# Nanobody variants against a cupin domain-containing protein

Target, a cupin domain-containing protein: MSAGIYVLPPGATDNQSPHKEDEIYYVVRGKSKMRLGREERSISQGDVIFVEKNLEHRFFDIAEELVLLVVFAPAESG

Starting nanobody, numbered sequentially along the chain: DVQLVESGGGLVQAGGSLRLSCAASGFTFSDYIMYWGRQAPGKGREWVSGISQSSSVTAYASSVKGRFTISRDNAKNTLYLQMNNLKPEDTALYYCVKAKNPYILWLYDTSGFDYWGQGTQVTVSS

Folding the sequences together gives this model.
Amino acid sequence: MSAGIYVLPPGATDNQSPHKEDEIYYVVRGKSKMRLGREERSISQGDVIFVEKNLEHRFFDIAEELVLLVVFAPAESG
Amino acid sequence: DVQLVESGGGLVQAGGSLRLSCAASGFTFSDYIMYWGRQAPGKGREWVSGISQSSSVTAYASSVKGRFTISRDNAKNTLYLQMNNLKPEDTALYYCVKAKNPYILWLYDTSGFDYWGQGTQVTVSS
Repeated sequence: MSAGIYVLPPGATDNQSPHKEDEIYYVVRGKSKMRLGREERSISQGDVIFVEKNLEHRFFDIAEELVLLVVFAPAESG
Repeated sequence: DVQLVESGGGLVQAGGSLRLSCAASGFTFSDYIMYWGRQAPGKGREWVSGISQSSSVTAYASSVKGRFTISRDNAKNTLYLQMNNLKPEDTALYYCVKAKNPYILWLYDTSGFDYWGQGTQVTVSS
């Protein structure tokens, strides 16, 4: 298991590739949109998002600093 | 070329304080998450603290929380560590770290470390 805090300033470009690990995000503060595979949704403070391994995802439309707790299981490998 | 130059270490009595500085160059300092790490004699590298680009997020190892304060001055390209109530177990080489990913502050783990300086020695006597 690994954990991090994802900090995306306004205008940041989230260029992550799909991870080989399952991951959970918790939105600590901020709001944005999120693409999960072909699905798109709005996210905001307090939301919990599960992303299964190998699913393409990215955060976008970041108007103010977005802060998320992220947990990978098993430990993130790159 | 990335350069990180630590200073402010020294010998101090238990209970004392030190302030470490790290001068950064060769990259856009304000774009990166930064860390302090340390290595005690005969031990592996230990994650000590991390700070986000704007200082909006800080995190600490449980062994130093409440005693150490990480900060940065993006106008001066400088990272700081204020160390209070120092203990003999804080004795280590302290080094400043540029994060591998500019957006993820990895917790309690050195896998996100990209580049680090030579370090500054902190020795705490009892």

All structures here are computer models, and every effect on binding is predicted from them rather than measured.

## 1. p.Tyr103Leu and p.Leu107Ser

Scoring of p.Tyr103Leu with p.Leu107Ser places predicted binding far below the reference, the best design so far and initially the starting nanobody. In the binder's CDR3, Tyr103 packs against target Tyr6, Leu8, Pro9 and Ala12, and Leu107 against target Ala3, Gly4 and Ile5. Both replacements remove nonpolar surface, a plausible cost, but the variant cannot be placed reliably on the target.

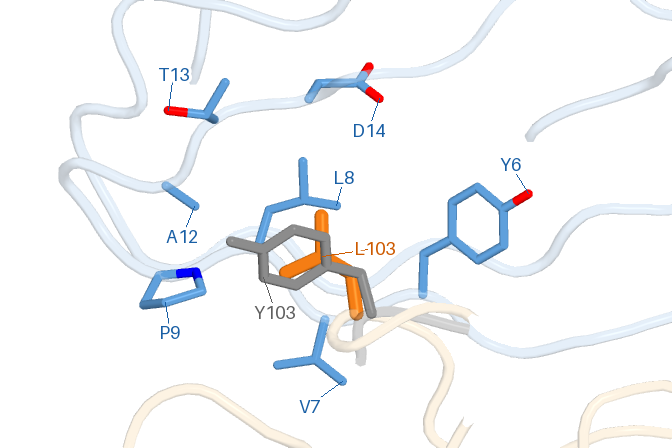
The p.Tyr103Leu replacement near target Tyr6, Leu8, Pro9 and Ala12, with the old side chain gray, the new one orange and target residues blue. Only one of the repeated predictions is pictured each time, with dashes for its possible hydrogen bonds; the discussion ignores those that don't recur across predictions.

## 2. p.Tyr103Thr and p.Leu105Tyr

What p.Tyr103Thr with p.Leu105Tyr does to predicted binding is reduce it sharply. In the reference, binder residues 103, 105 and 107 form backbone hydrogen bonds with target Val7, Ile5 and Ala3, respectively, like neighboring strands in a sheet. Changing side chain sizes may disturb this pairing, although no dependable pose emerges to show it.

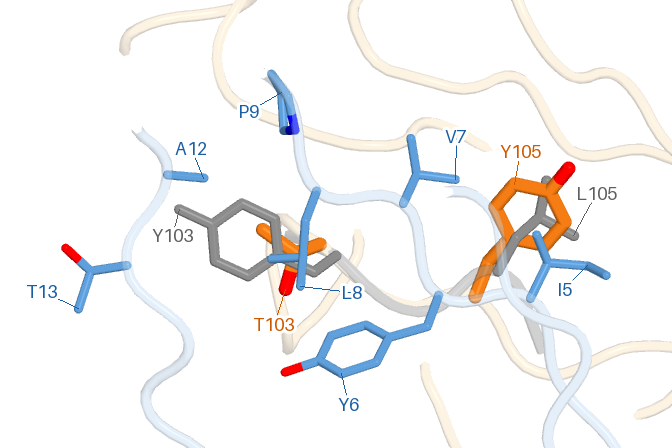
The p.Tyr103Thr and p.Leu105Tyr replacements near target Ile5 through Pro9.

## 3. p.Ser111Arg and p.Gly112Tyr

With p.Ser111Arg and p.Gly112Tyr in place, the binder is predicted to outperform the reference. Neither original CDR3 residue contacts the target steadily. Tyr112 now packs against target Ser2 and Glu76, hydrogen bonding to the former and to the latter's backbone, while binder Trp106 also gains packing on Ser2. Arg111 only grazes the target, so the tyrosine seems the likelier contributor, though it is not tested alone. This variant becomes the reference.

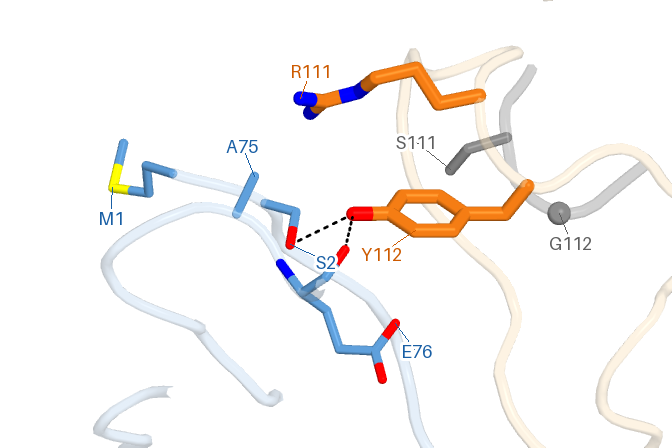
The p.Ser111Arg and p.Gly112Tyr replacements near target Met1, Ser2, Ala75 and Glu76.

## 4. p.Val57Pro and p.Tyr103Val

Scoring of p.Val57Pro with p.Tyr103Val places predicted binding well below the reference. In CDR2, Pro57 preserves valine's packing on target Ile5, Val7 and Val67, but neighboring Ser56 loses its hydrogen bond to target Glu65. The short Val103 keeps the backbone pairing without reaching target Pro9 or Ala12. Either change could be responsible.

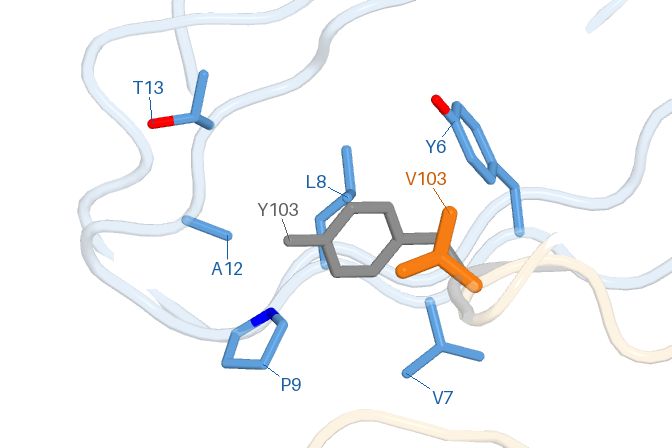
The p.Tyr103Val replacement near target Tyr6, Leu8, Pro9 and Ala12.

## 5. p.Leu105Phe and p.Trp106Phe

What p.Leu105Phe with p.Trp106Phe does to predicted binding is weaken it greatly. Phe105 adds packing on target Ile5. Phe106 retains target Phe72 and Glu76 but loses tryptophan's contacts with Ser2 and Ala3. Binder Tyr112 also leaves target Ser2, and Leu107 leaves target Gly4, suggesting that the larger indole helps seat the loop.

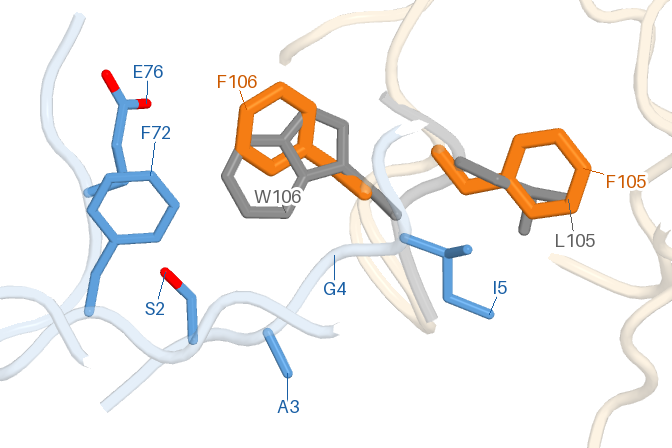
The p.Leu105Phe and p.Trp106Phe replacements near target Ser2, Ala3, Ile5, Phe72 and Glu76.

## 6. p.Ser54Pro and p.Tyr112Trp

With p.Ser54Pro and p.Tyr112Trp in place, the binder is expected to underperform the reference by a wide margin. Trp112 still packs on target Ser2 and Glu76 and hydrogen bonds to Glu76, but the bond to Ser2 disappears. Pro54, like serine here, only brushes target Glu65. However, adjacent Gln53 loses its bond to the target Val7 backbone, perhaps because proline constrains CDR2.

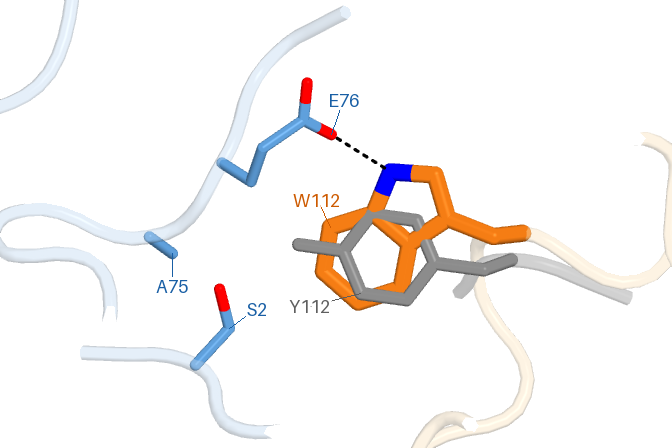
The p.Tyr112Trp replacement near target Ser2, Ala75 and Glu76.

## 7. p.Ile33Val and p.Ile104Leu

Scoring of p.Ile33Val with p.Ile104Leu places predicted binding above the reference. Position 33 in CDR1 has no steady target contact with either residue. Leu104 keeps isoleucine's packing on target Tyr6 and adds Gly4, while binder Gln53 and Leu105 gain packing on target Val7 and Ile5, respectively. Leucine branches farther from the backbone and may fit this strand better, although an indirect effect of Val33 remains possible. Both replacements are carried forward.

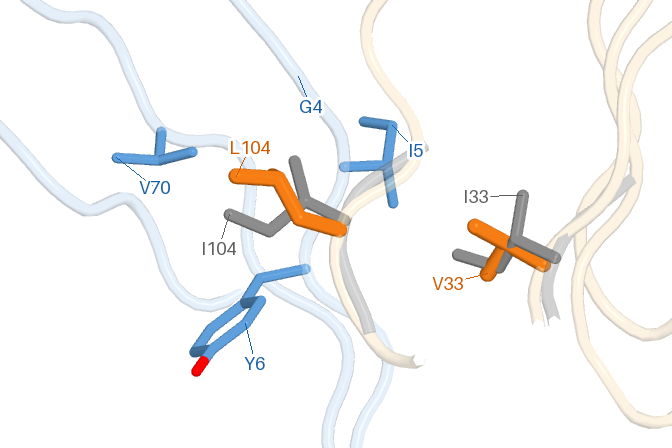
The p.Ile33Val and p.Ile104Leu replacements, with target Gly4, Ile5, Tyr6 and Val70.

## 8. p.Asp31Asn and p.Lys100Asp

What p.Asp31Asn with p.Lys100Asp does to predicted binding is essentially nothing. Neither the CDR1 nor the CDR3 position engages the target steadily before or after, which may explain why these charge changes are tolerated. Binder Trp106 loses its packing on target Ser2 without evident cost. The reference is unchanged.

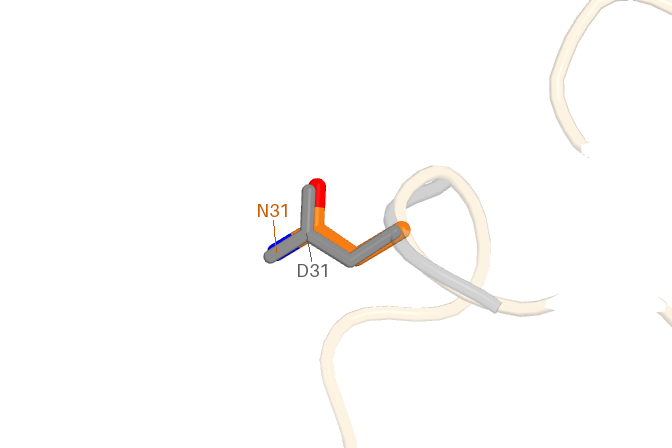
The p.Asp31Asn replacement, with no target residue close enough to be drawn.

## 9. p.Asn101Leu and p.Tyr112Met

With p.Asn101Leu and p.Tyr112Met in place, the binder is predicted to fall far short of the reference. Leu101 gives up only a marginal contact with target Tyr6. Met112 merely skims target Glu76 and Gly78, lacking tyrosine's packing and hydrogen bonds at Ser2 and Glu76. A flexible thioether probably substitutes poorly for a rigid ring bearing a hydroxyl.

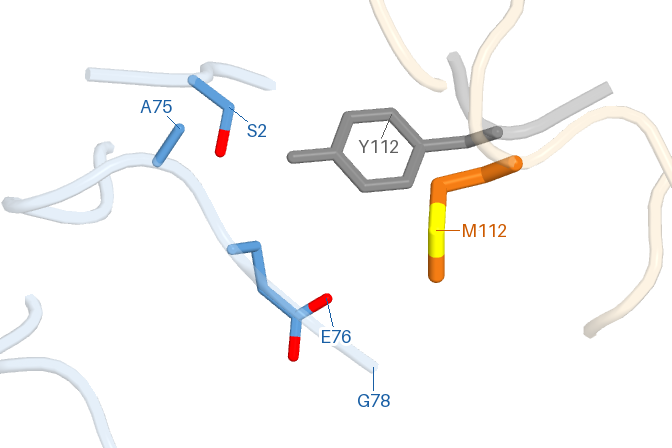
The p.Tyr112Met replacement near target Ser2, Glu76 and Gly78.

## 10. p.Leu104Asn and p.Tyr112Lys

Scoring of p.Leu104Asn with p.Tyr112Lys places predicted binding far beneath the reference. The polar Asn104 retains target Tyr6 but loses Gly4. Lys112 forms a salt bridge with target Glu76 in place of tyrosine's packing and hydrogen bonds. The charge pair apparently cannot offset the combined losses.

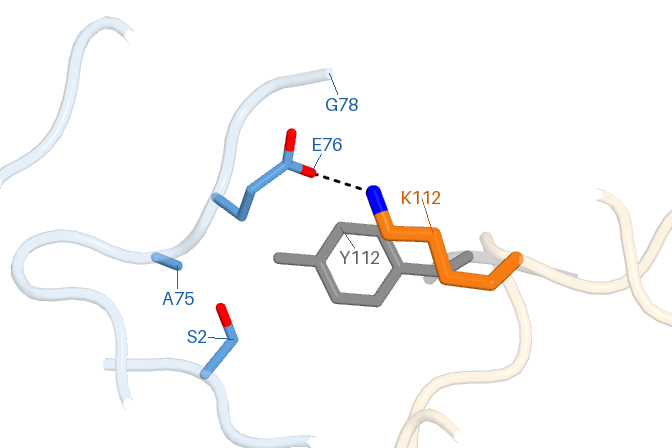
The p.Tyr112Lys replacement near target Ser2, Glu76 and Gly78.

## 11. p.Ser54Glu and p.Leu107Met

What p.Ser54Glu with p.Leu107Met does to predicted binding is lower it substantially. Ser54 hydrogen bonds to target Glu65 in the current reference, whereas Glu54 makes no steady contact and may be repelled. Met107 keeps target Ile5 but loses Gly4 and the backbone bond to Ala3. Binder Tyr112 also detaches from target Ser2, consistent with loosening at this end of the strand.

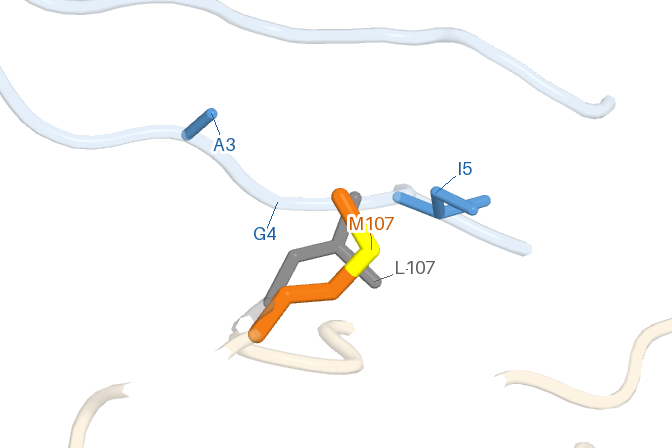
The p.Leu107Met replacement near target Ala3, Gly4 and Ile5.

## 12. p.Tyr103Asp and p.Leu107Ile

With p.Tyr103Asp and p.Leu107Ile in place, the binder is predicted to underperform the reference severely. Backbone pairing survives, but Asp103 loses target Pro9 and Ala12 and brings a charge against Tyr6 and Leu8, which is probably unfavorable. Ile107 shifts its packing from target Ile5 toward Ala3, and binder Leu105 also stops packing on Ile5.

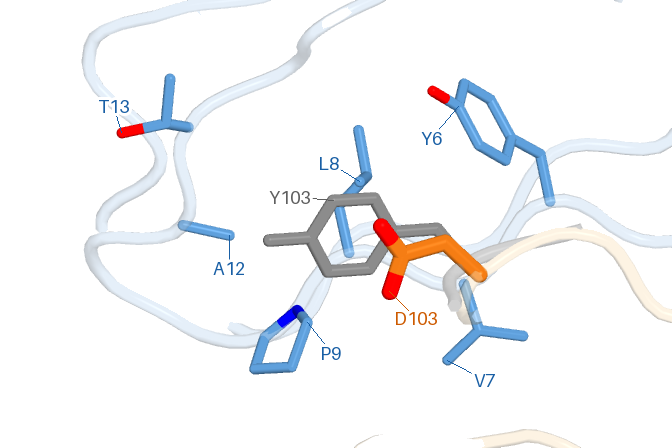
The p.Tyr103Asp replacement near target Tyr6, Leu8, Pro9 and Ala12.

## 13. p.Val57Arg and p.Tyr112Leu

Scoring of p.Val57Arg with p.Tyr112Leu places predicted binding much lower than the reference. Val57 rests on nonpolar target Ile5 and Val67, an unlikely home for a long, charged side chain, and Leu112 lacks tyrosine's hydrogen-bonding hydroxyl. The modelled pose is too uncertain to confirm either explanation.

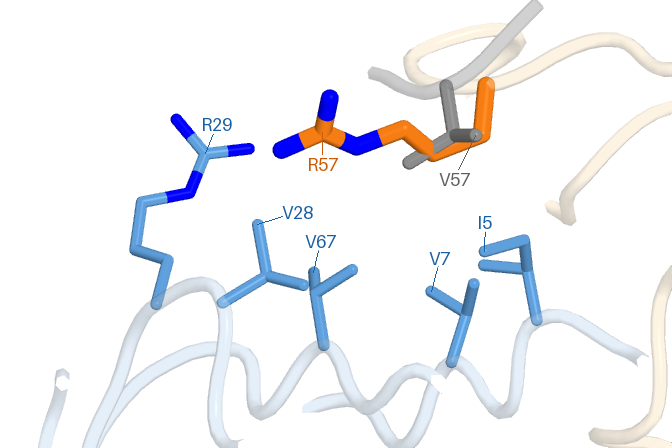
The p.Val57Arg replacement near target Ile5, Val7, Arg29 and Val67.

## 14. p.Gln53Phe and p.Tyr103Met

What p.Gln53Phe with p.Tyr103Met does to predicted binding is leave it about level. Phe53 keeps glutamine's packing on target Val7 and Pro9 but loses the bond to the Val7 backbone. Met103 retains target Tyr6, Leu8 and the backbone pairing while losing Pro9 and Ala12. The contacts do not explain this tolerance, but they show that a design can spare tyrosine's full reach, at least alongside Phe53. The reference stays.

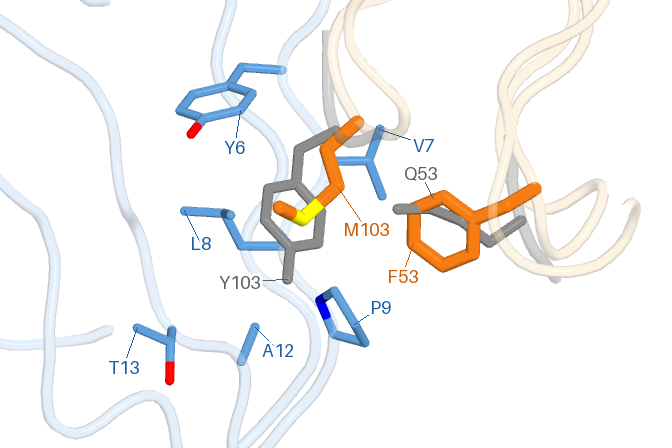
The p.Gln53Phe and p.Tyr103Met replacements near target Tyr6 through Pro9.

## 15. p.Ser54Leu and p.Asp114Lys

With p.Ser54Leu and p.Asp114Lys in place, the binder is expected to surpass the reference. Leu54 exchanges the hydrogen bond to target Glu65 for glancing contact with Pro9 and Glu65, so that bond appears dispensable. Position 114 in CDR3 remains without steady target contact, while binder Tyr103 gains packing on target Thr13. These small changes do not clearly account for the gain. The variant becomes the reference.

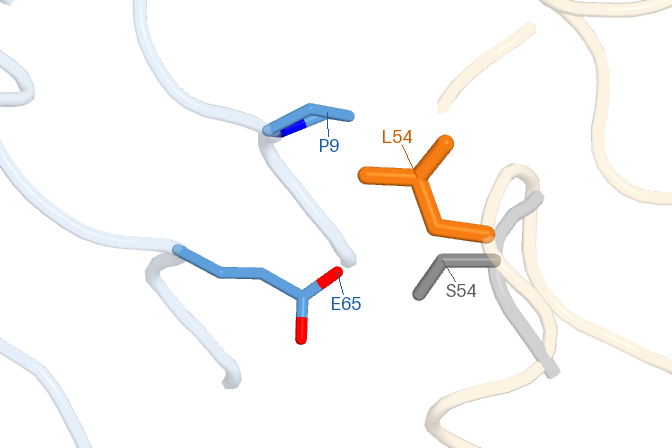
The p.Ser54Leu replacement near target Pro9 and Glu65.

## 16. p.Tyr103Leu and p.Tyr112Ala

Scoring of p.Tyr103Leu with p.Tyr112Ala places predicted binding far under the reference. Leu103 keeps target Tyr6, Leu8 and the backbone pairing, but loses packing on Val7, Pro9, Ala12 and Thr13 and a bond to the Thr13 backbone. Ala112 makes no steady contact, and binder Arg111 loses a bond to the target Met1 backbone. Shortening both tyrosines likely weakens both ends of the interface.

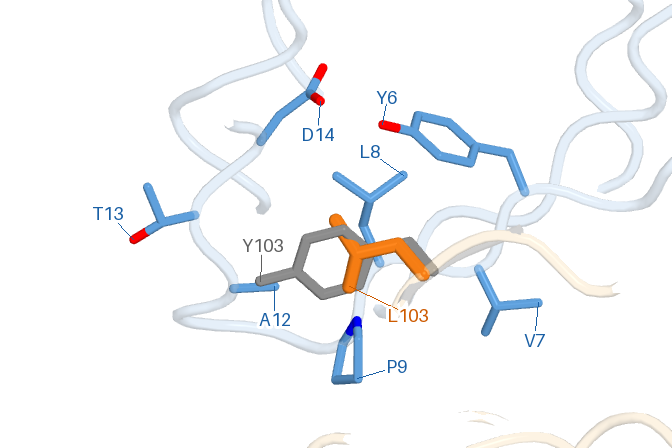
The p.Tyr103Leu replacement near target Tyr6, Leu8, Pro9, Ala12 and Thr13.

## 17. p.Leu107Tyr and p.Tyr112Trp

What p.Leu107Tyr with p.Tyr112Trp does to predicted binding is cut it steeply. Tyr107 hydrogen bonds to target Ser2 and Glu76, the former partners of Tyr112, but loses Ile5 packing and the backbone bond to Ala3. Trp112 has no steady target contact. Packing also shifts across CDR2 and CDR3, suggesting that the bulkier pair reseats the binder.

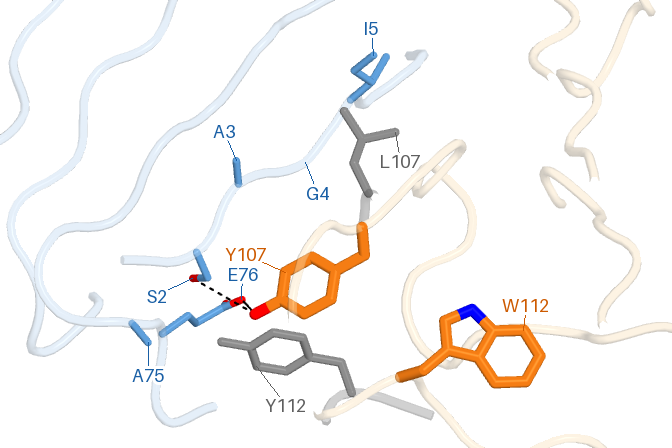
The p.Leu107Tyr and p.Tyr112Trp replacements near target Ser2, Ala3, Ile5 and Glu76.

## 18. p.Asn101Asp and p.Tyr108Phe

With p.Asn101Asp and p.Tyr108Phe in place, the binder is predicted to roughly match the reference. Position 101 still only grazes target Tyr6, and position 108 has no steady target contact with or without its hydroxyl. Both CDR3 sites appear peripheral, and neither replacement is kept.

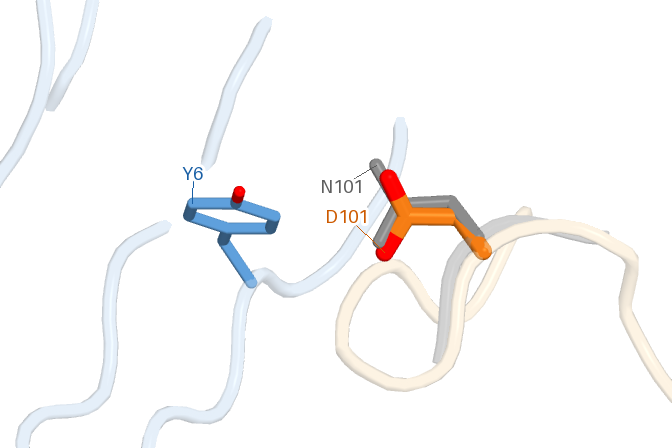
The p.Asn101Asp replacement near target Tyr6.

## Final design and target preferences

The best design is variant 15, which has a confidently modelled interface and is predicted to bind far better than the starting nanobody. It carries p.Ile33Val, p.Ser54Leu, p.Ile104Leu, p.Ser111Arg, p.Gly112Tyr and p.Asp114Lys.

Final sequence: DVQLVESGGGLVQAGGSLRLSCAASGFTFSDYVMYWGRQAPGKGREWVSGISQLSSVTAYASSVKGRFTISRDNAKNTLYLQMNNLKPEDTALYYCVKAKNPYLLWLYDTRYFKYWGQGTQVTVSS

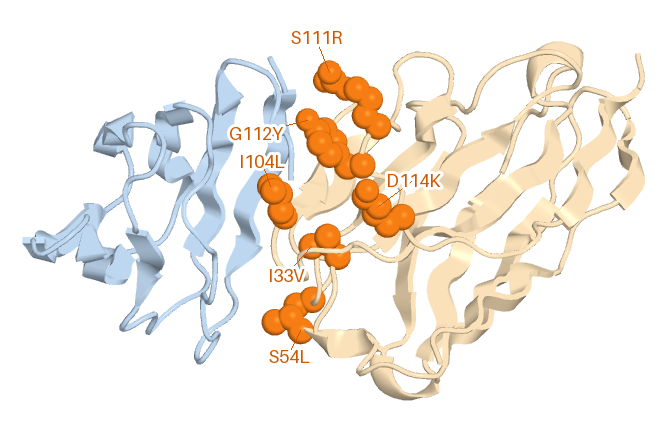
The final complex, with the target pale blue, the binder pale orange and side chains that differ from the start as orange spheres.

The predictions favor a CDR3 whose residues 103, 105 and 107 pair with the backbone of target Val7, Ile5 and Ala3. Leucines at binder positions 104, 105 and 107 cover target Gly4 to Tyr6, and Trp106 spans target Ser2, Ala3, Phe72 and Glu76. Tyrosines suit both ends: Tyr103 reaches the target's Pro9 to Thr13 loop, although methionine is tolerated alongside Phe53, and Tyr112 combines packing with hydrogen bonds at target Ser2 and Glu76. In CDR2, the models support a small nonpolar residue at 57, Gln53 against target Val7 and Ser56 bonding to target Arg29 and Glu65.

Because replacements come in pairs, individual effects remain inferences. With that limit, the predictions argue against short or charged residues at binder position 103, exchanging Trp106, Leu107 or Tyr112, proline at 54 or 57, glutamate at 54 and arginine at 57.